Biochemist: The target is a MoaD/ThiS family protein from a Nitrososphaerales archaeon, possibly just one domain of it, and the binder is a nanobody.

Target sequence: MIKVKAYGHLAKALGKAELEIDKSEIKVKDILALITSSDTNKSRFSPLTVLIAINGVEISALNREDTIVKSGDELTLIPITHGG

Starting nanobody: QVQLVESGGGLVQAGGSLRLSCAVSGRISSIKEMGWFRQAPGKEREFVAGINLPRGIRYVADSAKGRFTISRDNAKNSVYLQMDSLKPEDTALYYCAALKEEILPLEIKESEVDYWGQGTQVTVSS

The predicted pose of the binder on its target:
């Protein structure tokens, strides 16, 4: 199981701050597609507007959206307040 | 249409475990979400756990977090609720629920349920 923790308005959009995905491995971009059910939510979960970390490591230090998340990992989603 | 039959309830000591099963029959392909509700005597029926079948997303109520796990077996057309570290306050009639539509937010509301099972009794003794 892969754990997903969402903060702020992302948690409200999902209806839960935490959920589990039944996959052995999956790319970050595919997780984002999996947890959105409408076009209006897709921009809200974009890497451009959301800080994304795996076990506390931001994906910019990994393979970005193509980073593979494995069972036992925790994905954290935090809204970015834009400085811009 | 769709029939849901729960099983696996019973009497168990506090700290014990039970696994509830919900066998699904009929037009199974029409079902997008499944979950478990429970109703203790004198209380309203409350959400326990849910699973989005196409996406494989699982979620539990805060009261069940860390103790209950929802899962599915496609080959048996069944959904399970594994209940660990049971407490007397978990005593309730547990209902399987099925929905024809996916939901957001990820918490099944009673008004959204299309099919109910008959319920299976779980009694946790202290």

Where is the site?

Structural biologist: It covers the target's helical residues K12 to L14 and A33 to I35, the strand from E18 to I21, and nearby loop residues including M1, K16 and D22. Numbering runs sequentially along each chain, with no antibody scheme. All the structures and outcomes here are computed predictions, and none comes from an experiment.

Biochemist: What does E107I do in the nanobody's CDR3?

Structural biologist: E107 forms a salt bridge with the target's K16. The swap is predicted to diminish binding sharply, and the nanobody has no reliable placement. Isoleucine cannot pair with lysine's positive charge, which may be the reason.

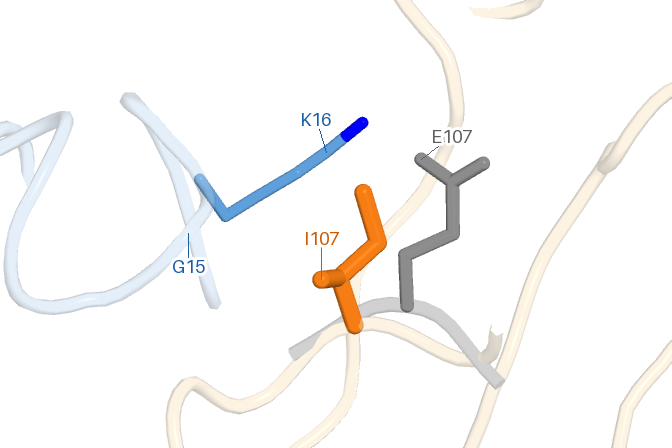
E107I beside the target's G15 and K16, with the old side chain in gray, the new one in orange and target residues in blue. Each close-up shows one of several predicted models, with close polar atoms joined by dashes; the text counts only contacts that most of the models share.

Biochemist: And L106I, next door?

Structural biologist: L106 makes a backbone-to-backbone hydrogen bond with the target's L14 and rests against its L19. This design scores far below the start, with an uncertain binding mode. Isoleucine is just as hydrophobic but branches closer to the backbone, so it may disturb that bond or the fit.

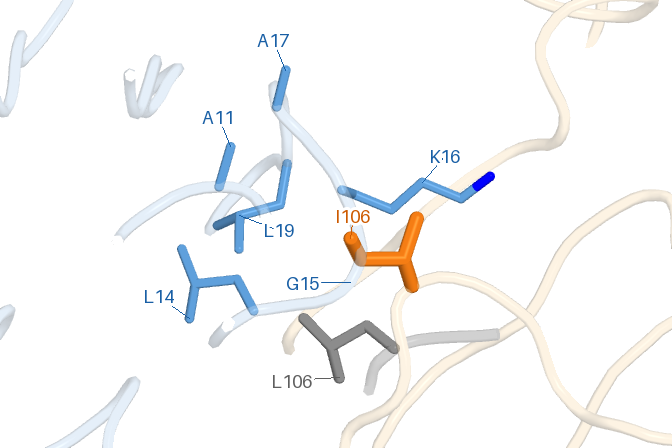
L106I laid onto the earlier design's pose, near the target's L14, G15, K16 and L19.

Biochemist: What about I57N in CDR2?

Structural biologist: I57 sits against the target's L19 and I35. The calculation strongly disfavors the swap and settles on no clear complex. A polar amide is probably a poor partner for those hydrocarbon side chains.

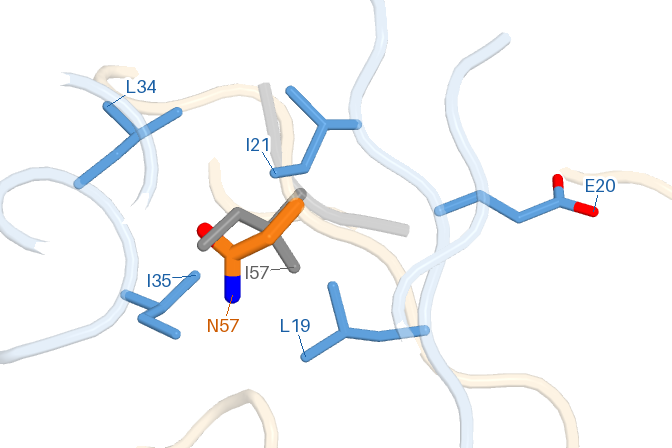
I57N superimposed on the earlier design's pose, with the target's L19, I21, L34 and I35.

Biochemist: How does R55L fare in the same loop?

Structural biologist: R55 hydrogen-bonds to the backbone of the target's L34 and T36 and also leans on L34. The design is expected to be a much weaker binder, and its docking is unresolved. Leucine could supply nonpolar contact, but its side chain donates no hydrogen bonds, which may be what this helix end requires.

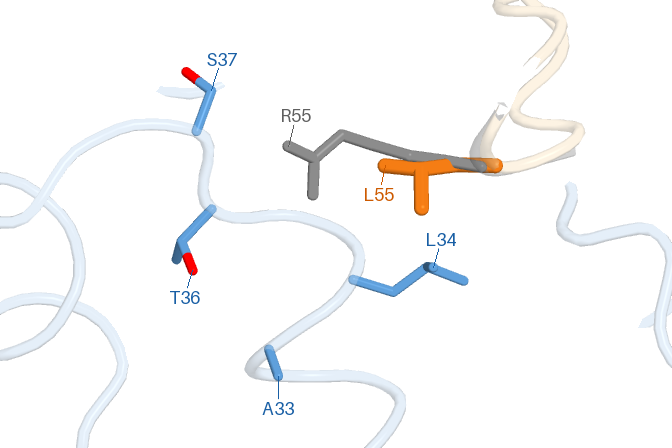
R55L laid onto the earlier design's pose, beside the target's A33, L34, T36 and S37.

Biochemist: Suppose we take E107D.

Structural biologist: That shortens the partner of the target's K16 by one methylene. The predicted effect is positive, making this the best design so far, and D107 is carried forward. The salt bridge persists. A shorter side chain may hold the charge with less freedom to move, though the contacts alone don't explain the gain.

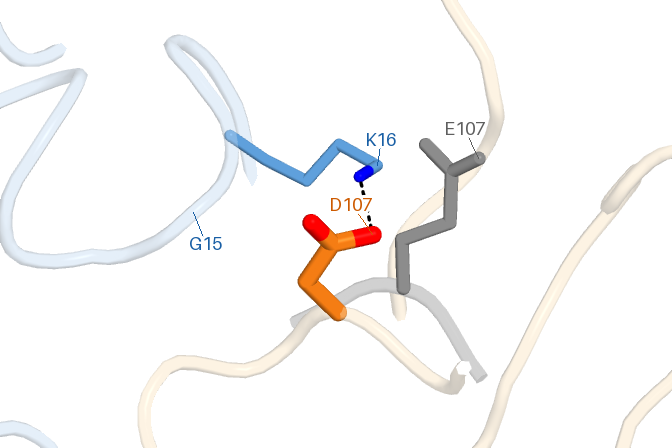
E107D next to the target's G15 and K16.

Biochemist: On that background, what does R58Y do?

Structural biologist: R58, in CDR2, touches the target's M1, pairs backbones with E20 and forms a salt bridge with D22. The variant scores below the best design so far. Tyrosine keeps the backbone bond and lies against M1 and D22, while the nanobody's Y59 gains contact with the target's L19. The salt bridge is gone, however, and the added packing apparently doesn't compensate.

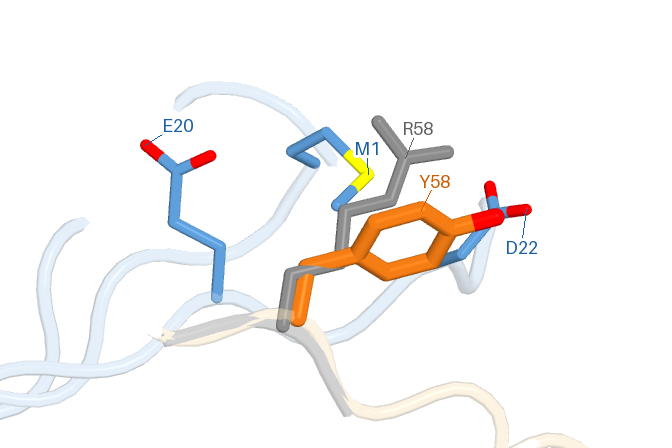
R58Y with the target's M1, E20 and D22.

Biochemist: What happens with D107Q?

Structural biologist: D107 is the acid paired with the target's K16. Binding is predicted to diminish greatly, and no dependable arrangement emerges. Glutamine is close to the original glutamate in size and can hydrogen-bond, so the likely missing ingredient is negative charge.

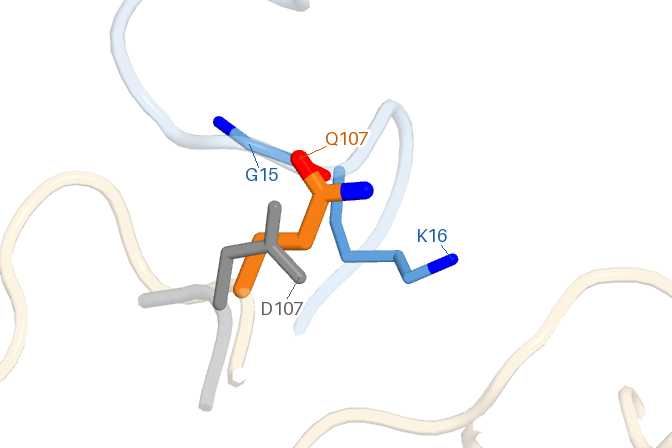
D107Q near the target's G15 and K16.

Biochemist: And G56D together with I57N?

Structural biologist: G56, in CDR2, pairs its backbone with the target's D22, and I57 here contacts the target's L19, L34 and I35. The pair is heavily disfavored by the calculation, leaving the complex ill-defined. An aspartate might repel D22, but I57N has a similar effect alone, so we can't judge G56D from this.

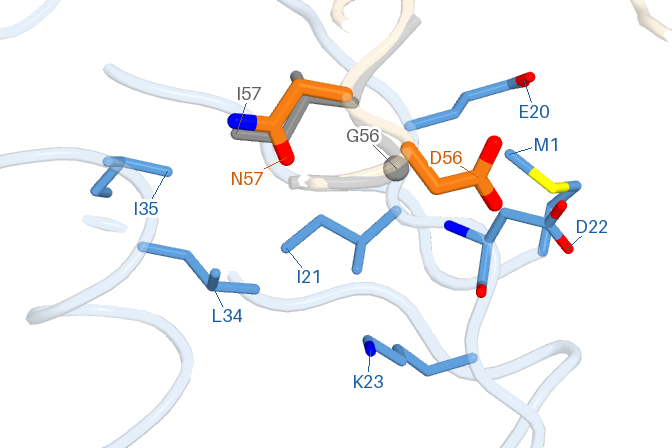
G56D and I57N laid onto the earlier design's pose, with the target's I21, D22, K23, L34 and I35.

Biochemist: What about G56A?

Structural biologist: Glycine offers the target's D22 only that backbone hydrogen bond. Alanine is predicted to boost binding, so A56 joins D107 in the best design so far. The bond remains, and the residue now also packs against D22. The methyl group probably adds useful surface, and it may restrain the loop too.

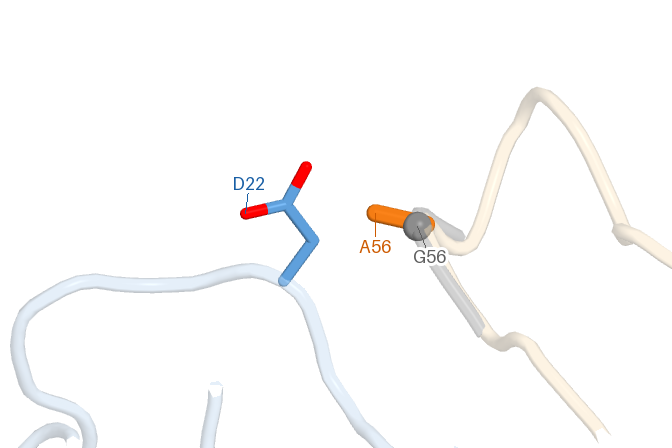
G56A beside the target's D22.

Biochemist: How does D107P compare?

Structural biologist: It replaces the residue that bridges to the target's K16, and the predicted effect is strongly negative. Proline only grazes the target's G15, although the nanobody's V60 gains a backbone hydrogen bond to K16. As with isoleucine and glutamine, lost charge is a plausible cause, and the ring may also constrain CDR3 awkwardly.

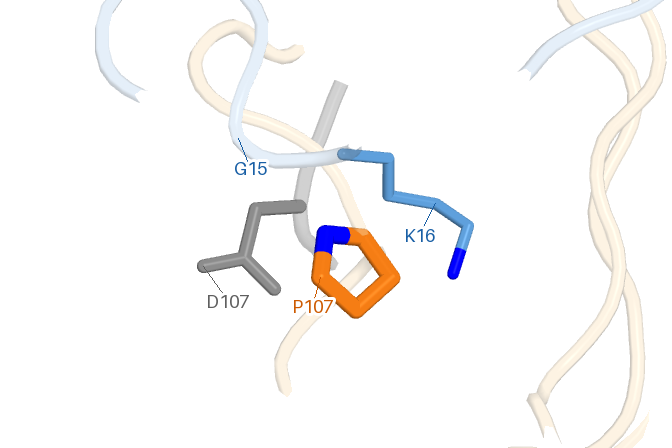
D107P with the target's G15 and K16.

Biochemist: What about M34T combined with A56F?

Structural biologist: The nanobody's M34, in CDR1, has no consistent contact with the target, while A56 bonds to and packs against the target's D22. This design is expected to be a stronger binder and becomes the best design so far, with both swaps kept. F56 retains the D22 contacts and reaches the target's K23, whereas T34 still makes no lasting contact. The ring's extra surface is a plausible explanation, but neither swap appears alone, so the credit can't be assigned.

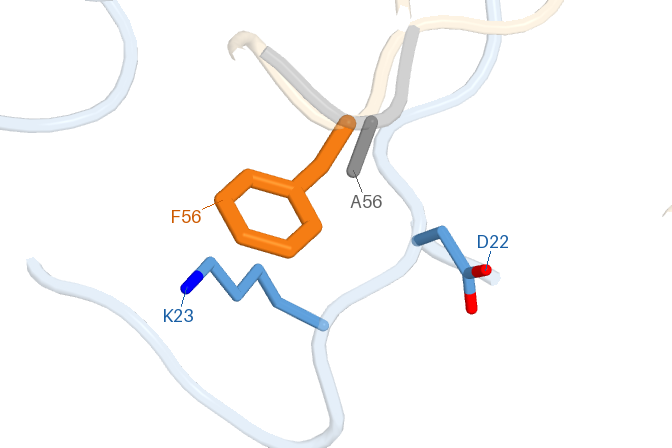
A56F against the target's D22 and K23.

Biochemist: From there, what does R58I do?

Structural biologist: R58 now packs against the target's M1 and D22, alongside its backbone bond to E20 and salt bridge to D22. The calculation disfavors isoleucine. The packing and backbone bond survive, but the salt bridge does not. That matches tyrosine and suggests that the charge pair contributes something packing can't replace.

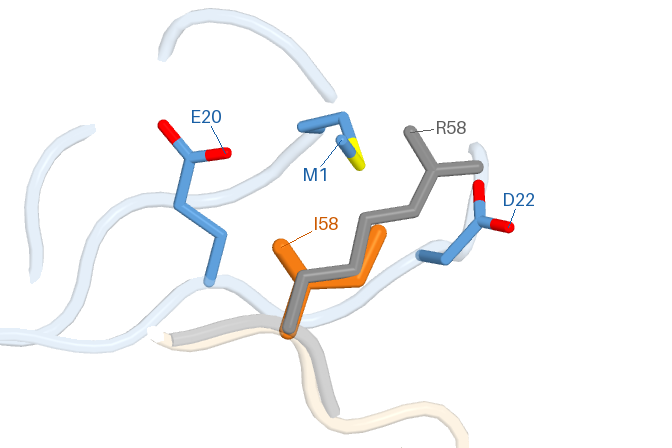
R58I among the target's M1, E20 and D22.

Biochemist: And P54V with R58T?

Structural biologist: P54, in CDR2, has no regular contact with the target, and R58 engages the target's M1, E20 and D22. Together the swaps score far below the best design so far and give no trustworthy complex. Threonine can't form the salt bridge, and losing proline may loosen the loop, but their effects can't be separated.

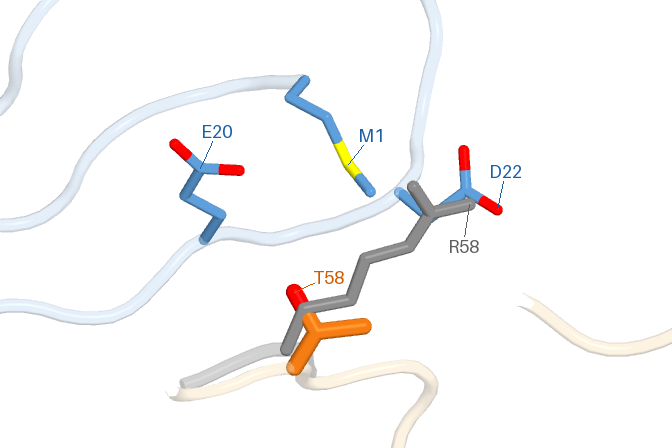
R58T with the target's M1, E20 and D22.

Biochemist: What if R58T comes with F56S?

Structural biologist: F56 bonds to the backbone of the target's D22 and covers D22 and K23, while R58 supplies the neighboring salt bridge. A much weaker binder is expected, with its position on the target uncertain. Small polar residues would give up both the ring's surface and the positive charge. Since R58T never appears alone, either swap or both could be responsible.

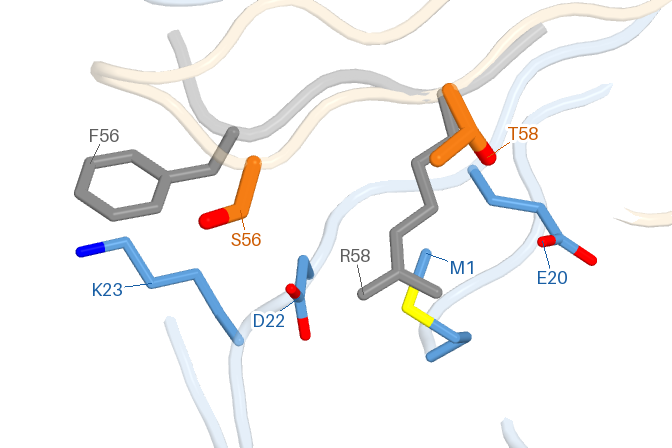
F56S and R58T laid onto the earlier design's pose, near the target's M1, E20, D22 and K23.

Biochemist: Back in CDR3, how does P105V do?

Structural biologist: P105 rests on the target's L14. Valine is predicted to diminish binding substantially, and it only brushes the target's A13, L14 and G15. The residues are similar in size, so proline's contribution may be the backbone shape that holds this stretch against the target.

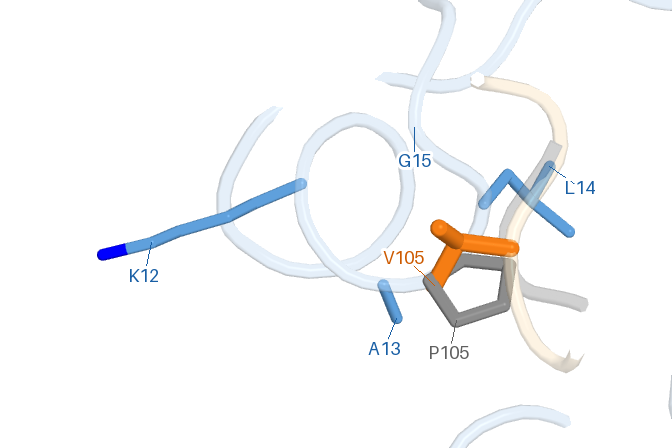
P105V beside the target's K12, A13, L14 and G15.

Biochemist: What does I57W give?

Structural biologist: I57 is still seated against the target's L19 and I35. The predicted effect is large and negative, with no convincing docked structure. Tryptophan is hydrophobic but much bulkier, so taken with asparagine it suggests that this spot selects for size as well as nonpolar character.

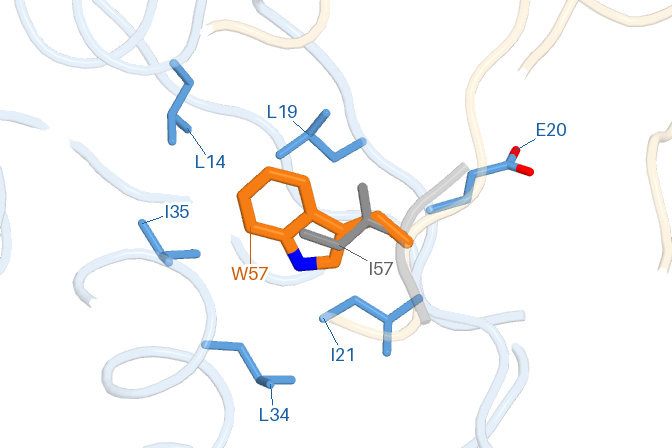
I57W with the target's L14, L19, I21, L34 and I35.

Biochemist: And Y59A in CDR2?

Structural biologist: Y59 lies against the target's K16. This design scores far below the best design so far. Alanine still touches K16, but the nanobody's L106 loses its backbone bond with the target's L14. The ring may therefore help support CDR3 as well as covering the lysine.

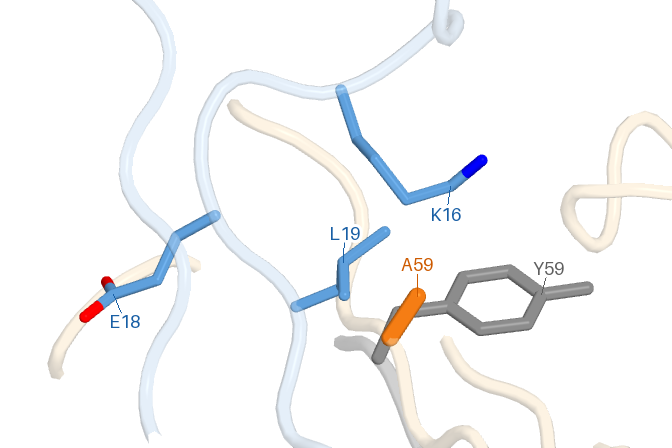
Y59A near the target's K16, E18 and L19.

Biochemist: What about Y59K?

Structural biologist: It replaces the same ring on the target's K16. The calculation is strongly against it and cannot place the nanobody with confidence. Like alanine, lysine lacks a broad aromatic face, and it probably adds repulsion from K16.

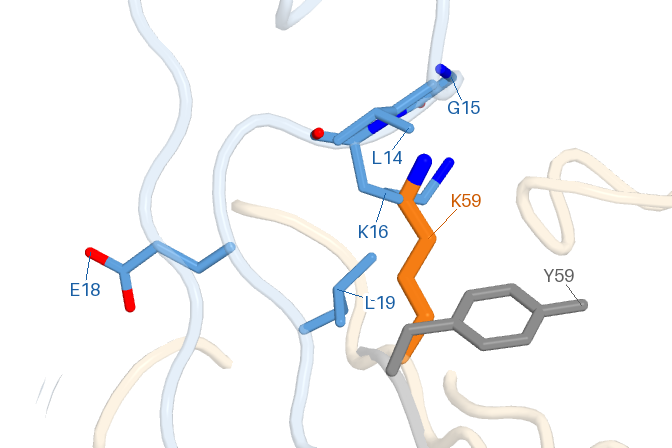
Y59K superimposed on the earlier design's pose, with the target's L14, K16, E18 and L19.

Biochemist: And I57K?

Structural biologist: That changes the isoleucine touching the target's L19 and I35. Binding is predicted to diminish steeply, and the binding mode is unclear. Putting a charge against a nonpolar patch is likely to be costly, consistent with the result for asparagine.

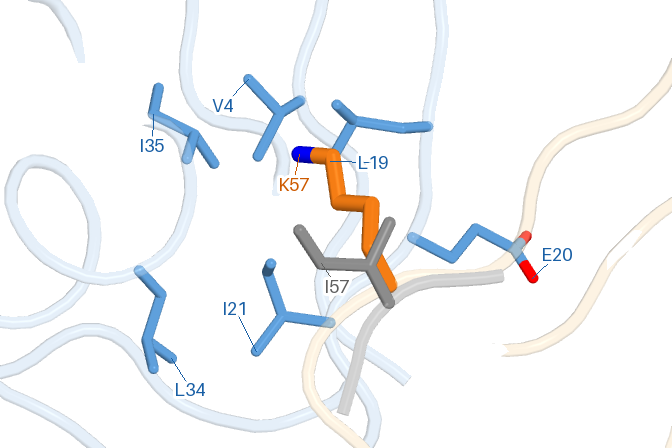
I57K laid onto the earlier design's pose, near the target's V4, L19, I21, L34 and I35.

Biochemist: Which design comes out on top overall?

Structural biologist: The one carrying M34T, G56F and E107D, with position 56 reached by way of alanine. It is expected to be a much stronger binder than the start, and its interface is predicted with confidence.

Final nanobody: QVQLVESGGGLVQAGGSLRLSCAVSGRISSIKETGWFRQAPGKEREFVAGINLPRFIRYVADSAKGRFTISRDNAKNSVYLQMDSLKPEDTALYYCAALKEEILPLDIKESEVDYWGQGTQVTVSS

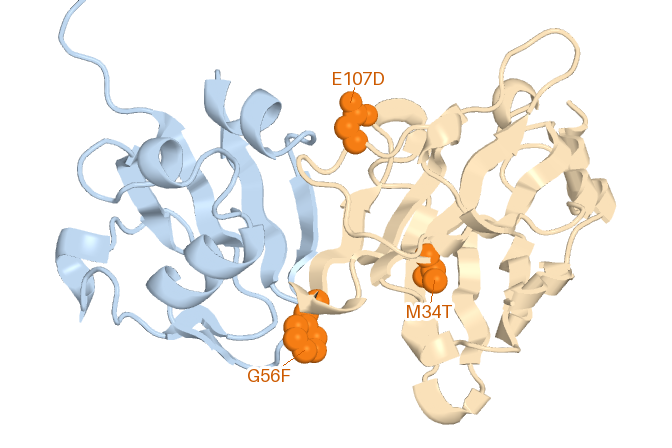
The whole final complex, with the target in pale blue, the nanobody in pale orange and side chains that differ from the start as orange spheres.

Biochemist: So what does this target want from a binder?

Structural biologist: The predictions favor a CDR2 that pairs backbones with the target's E20 and D22 and places isoleucine at 57 against the target's L19 and I35. Around it, they favor R55 for hydrogen bonds to the target's L34 and T36, R58 for the charge pair with D22, and Y59 against K16. Position 56 has room for a nonpolar side chain: alanine is favored over glycine, and phenylalanine is favored further, at least alongside T34.

In CDR3, they favor P105 and L106 against the target's L14 and an acid at 107 facing K16, preferably aspartate. The framework's K65 also forms a salt bridge with the target's E18, though no swap tests it.

They argue against polar, charged or oversized residues at 57, neutral residues at 58 or 107, and losing the ring at 59 or the hydrogen-bond donors at 55. Even the modest-looking swaps to valine at 105 and isoleucine at 106 are strongly disfavored.